Nanobody design against an Acetobacter HTH luxR-type domain-containing protein

Target sequence: MTPSVRFPRQAKISCLLTEGLSIKEAALKMGISEGTARQMVKEIFARLEINSQNKLISFVKSVNFIC

Starting nanobody, numbered sequentially along the chain: QVQLQESGGGLVQAGGSLRLSCAASERGVILAQMGWFRQGPGKEREFAAAIKLPSGTTYYADSVKGRFTISRDNDKNTVYLQMNSLKPDDTAVYYCAASTTALSPDQLTASNFEYWGQGTQVTVSS

Co-folded model of the target and the binder:
């Protein structure tokens, strides 16, 4: 998956988690498997050098990312 | 789509200070790192400073350590470069750059940054 497609989907799941959805709930809303969603979150953590969902949520809020 | 907009460049006498700003507008891509590069007359573009956006960890080229400070604004996706004790050799076009991936110090090269501003001129007169 190219960066132009992968990163918008990573942004979408990050926004859903910031709204309070679990990874399973976010996967359902995105129409993907829970396994695919968990792999996306793992890739986000590696890319941003963060190690928890709470840190991801705090970061997304701190930059006022437009969801 | 990511757009980077620099501001704050200008003319200053040696020993003076300037503060550059870079506002990022990002949609659909969460950025991991921002930084500043510069290109002096007749020189190649070179790394100056970078900051990891989640952690706030900063890195500097040896030529600017102790004189330049990179920082990030709260509640904005804006990065600053405070430049103190400016020298004529600091004269350059300064470019804001952003990466989608957190980079180690040895990866802080222009080729590893995906997004670039238009540049702002800094001229330091003797």
């Amino acid at each position: 998956m190219t960066p132009s497609v992968r990163f918008p989907r990573q942004a979408k799941i990050s926004c859903l988690l910031t709204e309070g959805l679990s990874i399973k709930e976010a996967a359902l809303k995105m129409g993907i498997s829970e396994g695919t969603a968990r792999q996306m979150v793992k890739e986000i953590f590696a890319r941003l050098e963060i190690n928890s969902q709470n840190k991801l949520i705090s970061f997304v809020k701190s930059v006022n990312f437009i969801c | 789509q990511v757009q980077l907009q620099e501001s704050g460049g200008g003319l200053v006498q040696a020993g003076g200070s300037l503060r550059l700003s870079c506002a990022a507008s990002e949609r659909g891509v969460i950025l991991a790192q921002m930084g500043w590069f510069r290109q002096g007359p007749g020189k190649e573009r070179e790394f100056a400073a970078a900051i990891k956006l989640p952690s706030g960890t900063t890195y500097y080229a040896d030529s600017v350590k102790g004189r330049f400070t990179i920082s990030r604004d709260n509640d904005k996706n804006t990065v600053y470069l405070q430049m103190n004790s400016l020298k004529p050799d600091d004269t350059a076009v300064y470019y804001c750059a952003a990466s989608t991936t957190a980079l180690s110090p040895d990866q802080l090269t222009a080729s590893n940054f995906e997004y670039w501003g238009q540049g702002t001129q800094v001229t330091v007169s003797s």

All structures and effects described here are model predictions, untested by experiment.

1. We begin with glutamate in place of Ala32 in the nanobody's CDR1, plus asparagine in place of Thr100 and glutamine in place of Thr101 in CDR3. Computed binding goes down sharply, and the mutant cannot be placed reliably on the target. Originally, Ala32 rests against target Leu48, while Thr100 touches target Phe7 and makes a backbone hydrogen bond to target Arg47. Charged or polar groups may sit badly against these hydrophobic neighbours, but we cannot single out a replacement. The starting design remains the incumbent, our best so far.

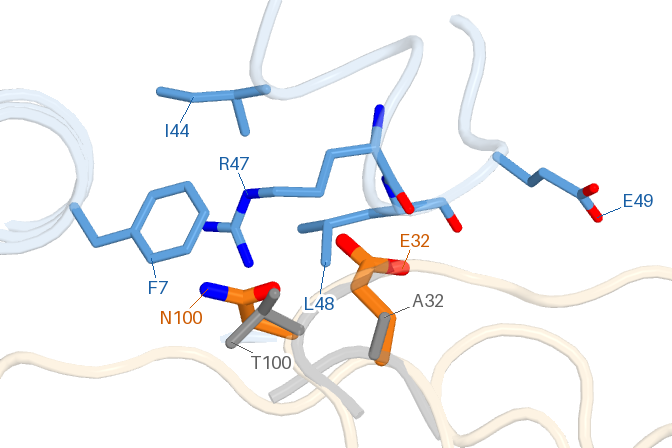
Asn100 and Glu32 laid onto the earlier pose near target Phe7, Arg47 and Leu48, with old side chains gray, new ones orange and target residues blue. These views use one predicted model apiece and draw its polar contacts as dashes; the description keeps to bonds found in a majority of the models.

2. With valine in place of Thr100, the modelled interface improves. Valine has threonine's shape, with a methyl for the hydroxyl, and it keeps both the Phe7 contact and the backbone bond to Arg47. A fully nonpolar side chain probably suits the aromatic ring better. In CDR1, Glu26 and Arg27 also pick up target Ile66. This mutant becomes the incumbent.

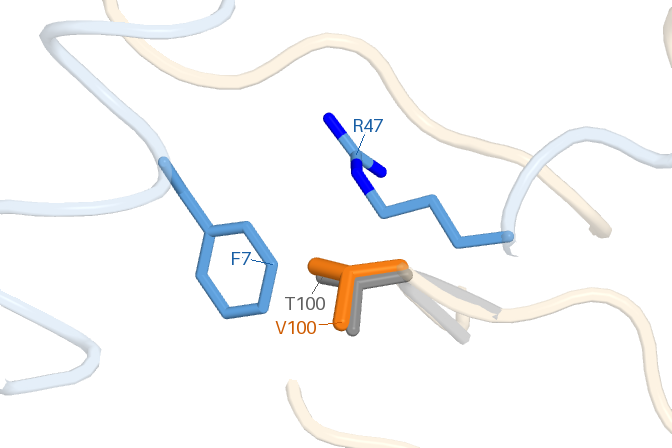
Valine in place of Thr100, with target Phe7 and Arg47.

3. Next come leucine in place of Ile30, arginine in place of Lys52 in CDR2, and arginine in place of Thr101. The combination is expected to reduce affinity greatly. Ile30 nestles among target Ala11, Leu48, Phe59 and Phe65; of these, leucine keeps only Phe65, while reaching target Val60. Arg52 preserves the salt bridge to target Glu49 but packs less against it, and Arg101 only grazes target Arg47. The altered branching at position 30 is a plausible cause, though it is not tested alone.

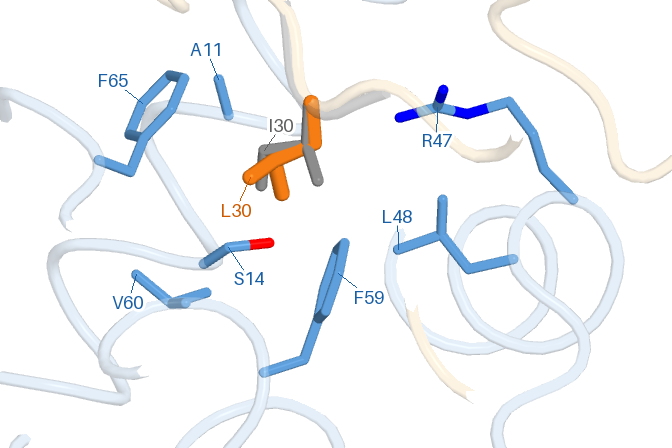
Leucine in place of Ile30, with target Ala11, Leu48, Phe59, Val60 and Phe65.

4. Now we take phenylalanine in place of Ala32, isoleucine in place of Val100 and glycine in place of Ala102. The modelled interface deteriorates badly. The nanobody shifts, with Phe32 reaching beyond target Leu48 to Gln10 and Phe59, and Ile100 trading target Phe7 for Pro8. The backbone hydrogen bonds from binder positions 30, 100 and 102 to target Arg47 all disappear. Extra bulk and a more flexible CDR3 may together pull the loops out of register.

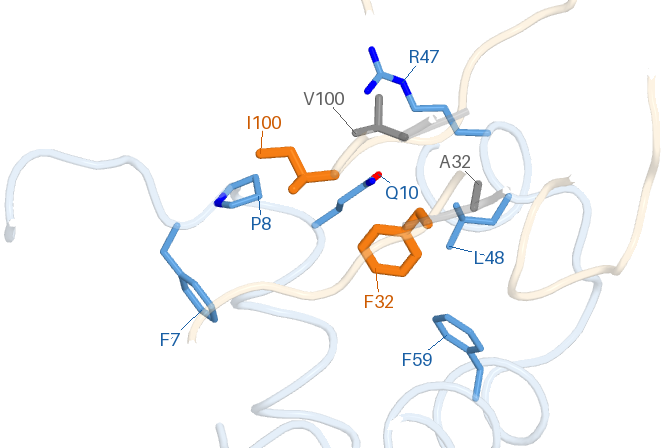
Phenylalanine in place of Ala32 and isoleucine in place of Val100, with target Phe7, Pro8, Gln10, Arg47, Leu48 and Phe59.

5. For methionine in place of Gly28 and tyrosine in place of Ile30, both in CDR1, computed binding goes down steeply. Tyr30 keeps the backbone bond to Arg47, but lies against target Phe7, Pro8 and Ala11, leaving Leu48, Phe59 and Phe65. Met28 finds target Val63 as the pose moves, and the binder's contacts with Ile66 are lost. These side chains seem too large for the original arrangement.

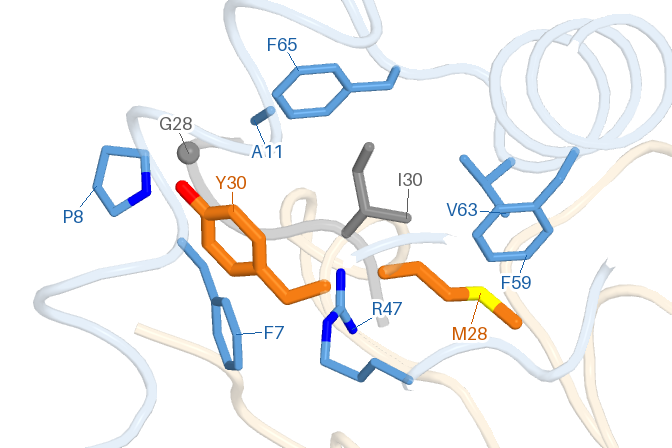
Tyrosine in place of Ile30 and methionine in place of Gly28, with target Phe7, Pro8, Ala11, Val63 and Phe65.

6. This mutant has isoleucine in place of Glu26, isoleucine in place of Arg27 and valine in place of Ile30. It is expected to reduce affinity considerably. Val30 retains isoleucine's partners, though with one carbon less to fill the space. Ile27 still touches target Ile66, but position 26 loses its backbone bond to that residue and its contact with target Val63. Framework Asp75 also lets go of target Asn64. The cost could lie in looser packing, lost hydrogen bonds or both.

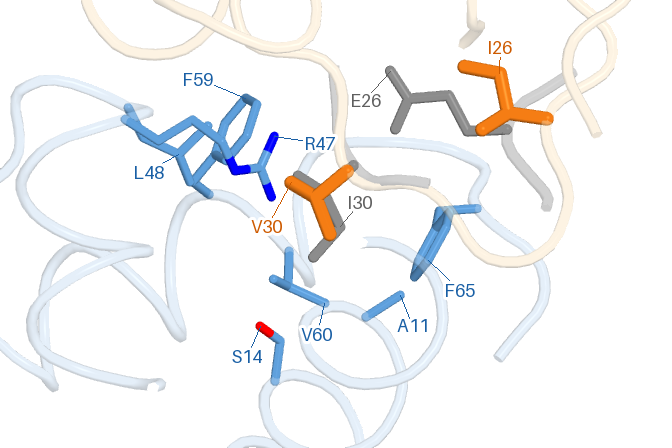
Valine in place of Ile30 and isoleucine in place of Glu26, with target Ala11, Leu48, Phe59 and Phe65.

7. Here we have threonine in place of Gly28 and, in CDR2, valine in place of Pro54. Computed binding goes up. Thr28, like glycine, only brushes the target, and Val54 keeps proline's contacts with target Ile50 and Phe59 while giving up Leu48. CDR1 rearranges: Glu26 and Arg27 release target Ile66, and Arg27 now hydrogen-bonds to the backbone of target Val63 and Asn64 and leans on Phe65. That new grip may explain the gain, though neither replacement can claim it alone. Both enter the incumbent.

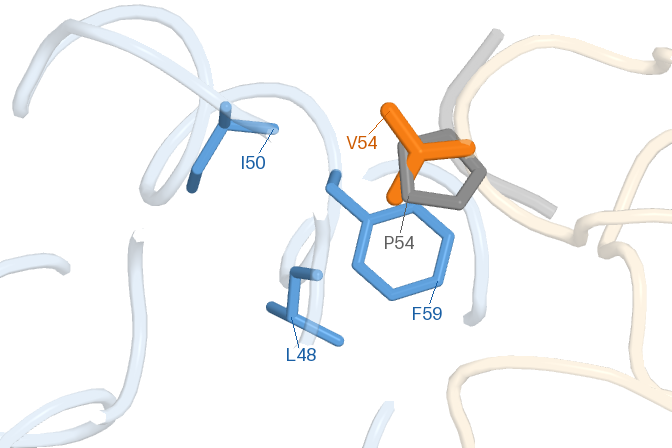
Valine in place of Pro54, with target Leu48, Ile50 and Phe59.

8. Putting tyrosine in place of Pro105, further along CDR3, leaves computed binding essentially unchanged. Neither residue makes lasting contact with the target, so the ring presumably has nothing to engage. The incumbent keeps its proline.

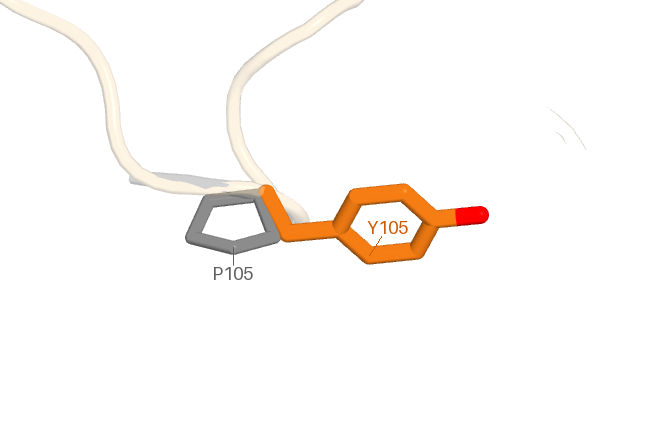
Tyrosine in place of Pro105, with no target residue close enough to draw.

9. With arginine in place of Ala102, the modelled interface deteriorates markedly. Alanine lies against target Glu49 and forms a main-chain hydrogen bond with target Arg47. We might expect arginine to pair with the glutamate, but it merely touches it, and the main-chain bond is lost. The binder's Arg27 also loses its bond to Val63. Close backbone approach seems to matter more here than complementary charge.

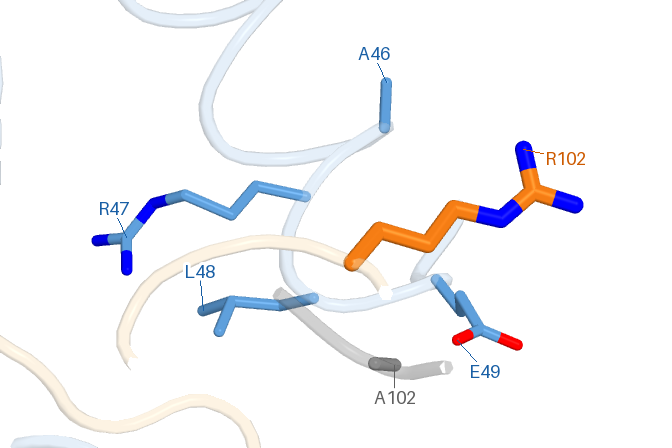
Arginine in place of Ala102, with target Ala46, Arg47, Leu48 and Glu49.

10. Consider tryptophan in place of Arg27, valine in place of Leu31 and tyrosine in place of Val54. Together they are expected to reduce affinity substantially. Trp27 lies against target Val63 and Phe65 but lacks arginine's hydrogen bonds to the target backbone. Position 31 stays marginal, and Tyr54 adds target Lys55 to Ile50 and Phe59. The added aromatic surface apparently fails to repay the lost polar contacts, although the effects cannot be separated.

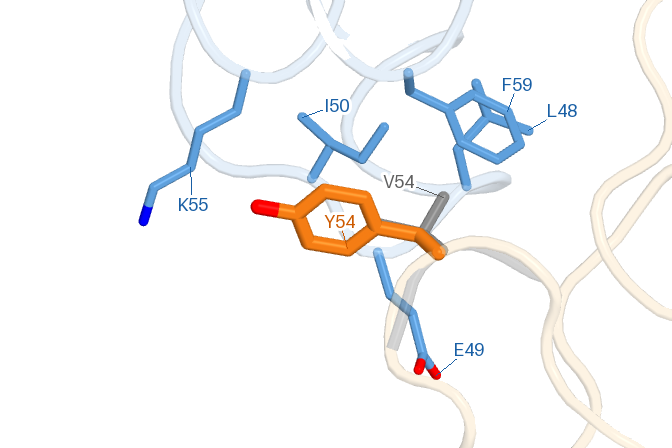
Tyrosine in place of Val54, with target Ile50, Lys55 and Phe59.

11. We turn to leucine in place of Val54. Computed binding goes down a long way. Leucine meets the same target residues, Ile50 and Phe59, yet over in CDR1, Arg27 loses its bonds to Val63 and Asn64. Perhaps the longer side chain nudges the whole nanobody, so that the price is paid elsewhere.

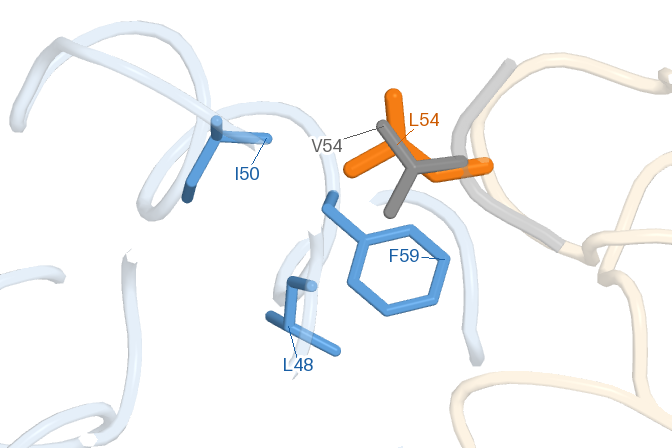
Leucine in place of Val54, with target Leu48, Ile50 and Phe59.

12. Next door, phenylalanine in place of Leu53 is expected to reduce affinity sharply. Both side chains rest on target Phe59, so the contacts do not explain the drop. An aromatic neighbour is no guarantee that another ring will fit.

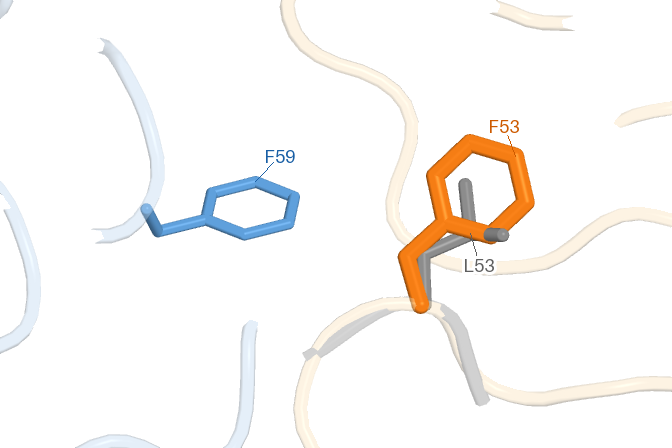
Phenylalanine in place of Leu53, with target Phe59.

13. With arginine in place of Lys52 and glutamate in place of Ala102, computed binding goes down drastically, and no dependable pose emerges. In the incumbent both positions touch target Glu49, with Lys52 forming the salt bridge. Glu102 would put a second negative charge there and could crowd the backbone bond to Arg47. Arg52 may also contribute, although it kept the salt bridge in mutant 3.

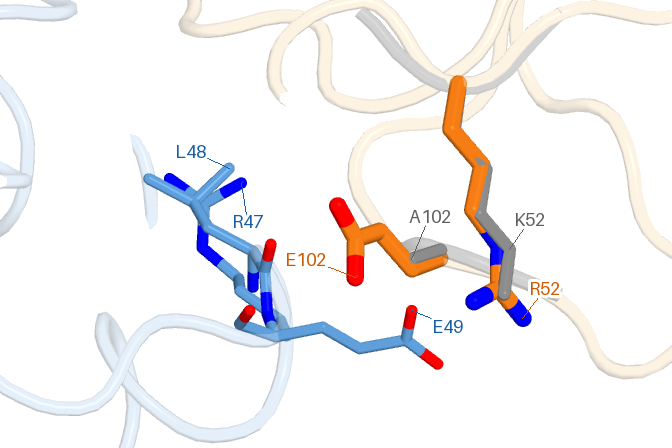
Glutamate in place of Ala102 and arginine in place of Lys52, laid onto the earlier pose near target Arg47, Leu48 and Glu49.

14. Now come isoleucine in place of Thr28 and glutamate in place of Ala32. The modelled interface deteriorates severely, leaving the nanobody's position uncertain. Thr28 had only skimmed target Pro8, Ala11 and Phe65, and Ala32 sat close to target Arg47 and Leu48. Mutant 1 shares both Glu32 and the lack of a settled pose, which suggests that a carboxylate is unwelcome beside Leu48, though it never appears alone.

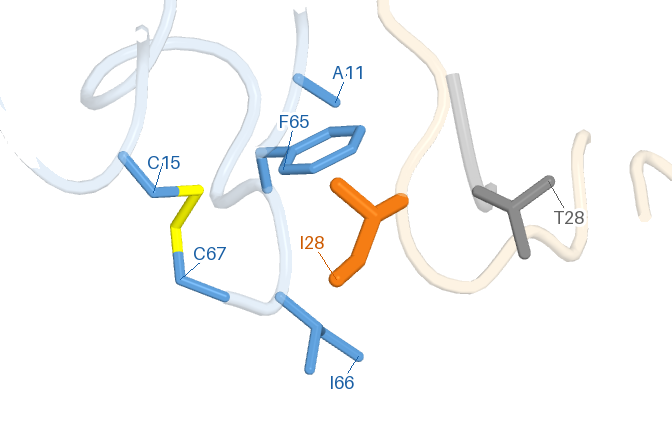
Isoleucine in place of Thr28, laid onto the earlier pose near target Ala11, Cys15, Phe65 and Ile66.

15. Given leucine in place of Ala102, computed binding goes down heavily. Leucine spreads across target Arg47, Leu48 and Glu49, but the main-chain bond to Arg47 is gone, as are the bonds from binder Arg27 to Val63 and Asn64. As with arginine here, a larger side chain appears to hold the backbones apart.

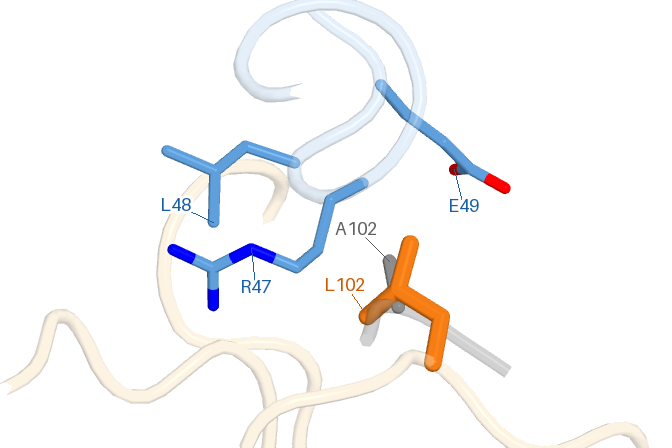
Leucine in place of Ala102, with target Arg47, Leu48 and Glu49.

16. This mutant carries methionine in place of Gln33 in CDR1, alanine in place of Thr58 in CDR2 and valine in place of Thr109 in CDR3. The set is expected to enhance affinity. None of these positions holds a steady contact with the target before or after, so contacts offer no explanation. The less polar side chains might support the loops from within the nanobody. All are carried into the incumbent.

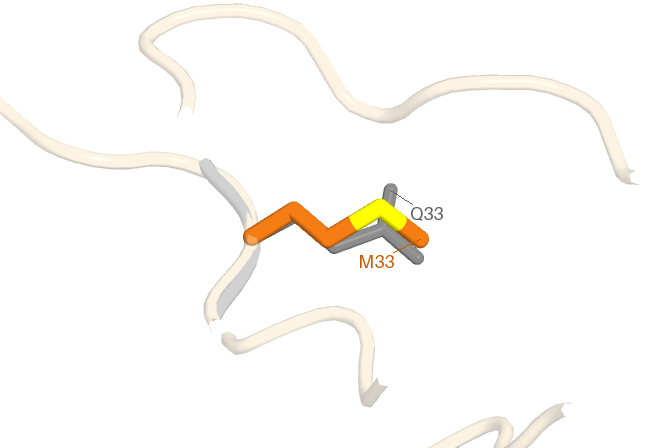
Methionine in place of Gln33, with no target residue close enough to draw.

17. With threonine in place of Ile30, the modelled interface deteriorates greatly. Threonine keeps the backbone bond to target Arg47, adds another hydrogen bond to it and still touches Phe65. However, it loses target Ala11, Leu48 and Phe59, and binder Val29 slips off target Pro8. Because this replacement stands alone, it is our clearest sign that hydrophobic packing at position 30 outweighs an extra hydrogen bond.

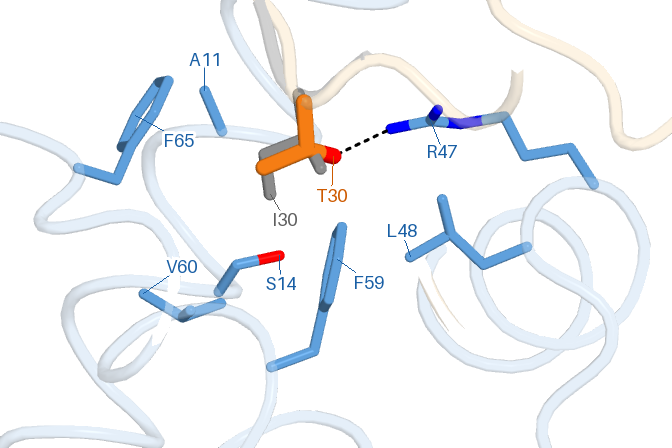
Threonine in place of Ile30, with target Ala11, Arg47, Leu48, Phe59 and Phe65.

The best design overall is mutant 16, which differs from the start by Thr28, Met33, Val54, Ala58, Val100 and Val109. Its interface is modelled with confidence, and its computed binding is far better than the starting nanobody's.

Final sequence: QVQLQESGGGLVQAGGSLRLSCAASERTVILAMMGWFRQGPGKEREFAAAIKLVSGTAYYADSVKGRFTISRDNDKNTVYLQMNSLKPDDTAVYYCAASVTALSPDQLVASNFEYWGQGTQVTVSS

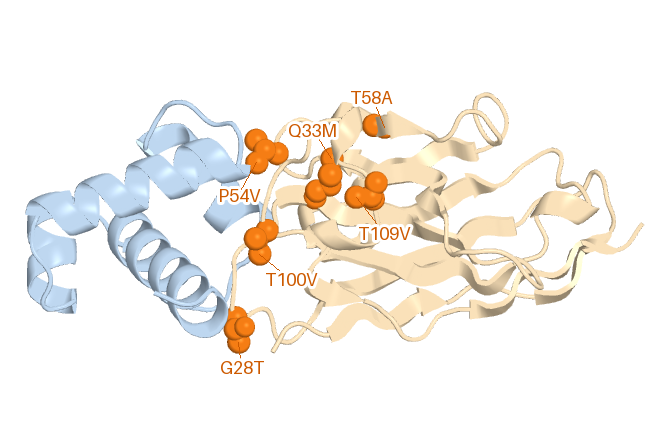
The final complex, with the target pale blue, the binder pale orange and side chains that differ from the start as orange spheres.

So what does this target want? The predictions favor closely fitted aliphatic side chains on its hydrophobic surface. Binder Ile30 sits at the centre, among target Ala11, Leu48, Phe59 and Phe65. Around it, binder Val29 and Val100 cover target Phe7, Ala32 meets target Leu48, Leu53 rests on target Phe59, and Val54 lies against target Ile50 and Phe59.

The predictions also favor keeping the polar anchors. Binder positions 30, 100 and 102 make backbone hydrogen bonds to target Arg47, and alanine suits 102 best of the residues tried. Binder Lys52 supplies a positive charge for target Glu49, while Arg27, with framework Asp75 and Asn77, holds target Val63 and Asn64.

They argue against larger side chains at binder positions 53, 54 and 102, against a polar residue at 30 and, less firmly because other replacements came along, against other shapes at 30 and charge or bulk at 32. Modest replacements that preserve the fit fare best in these models, including some away from the contact surface.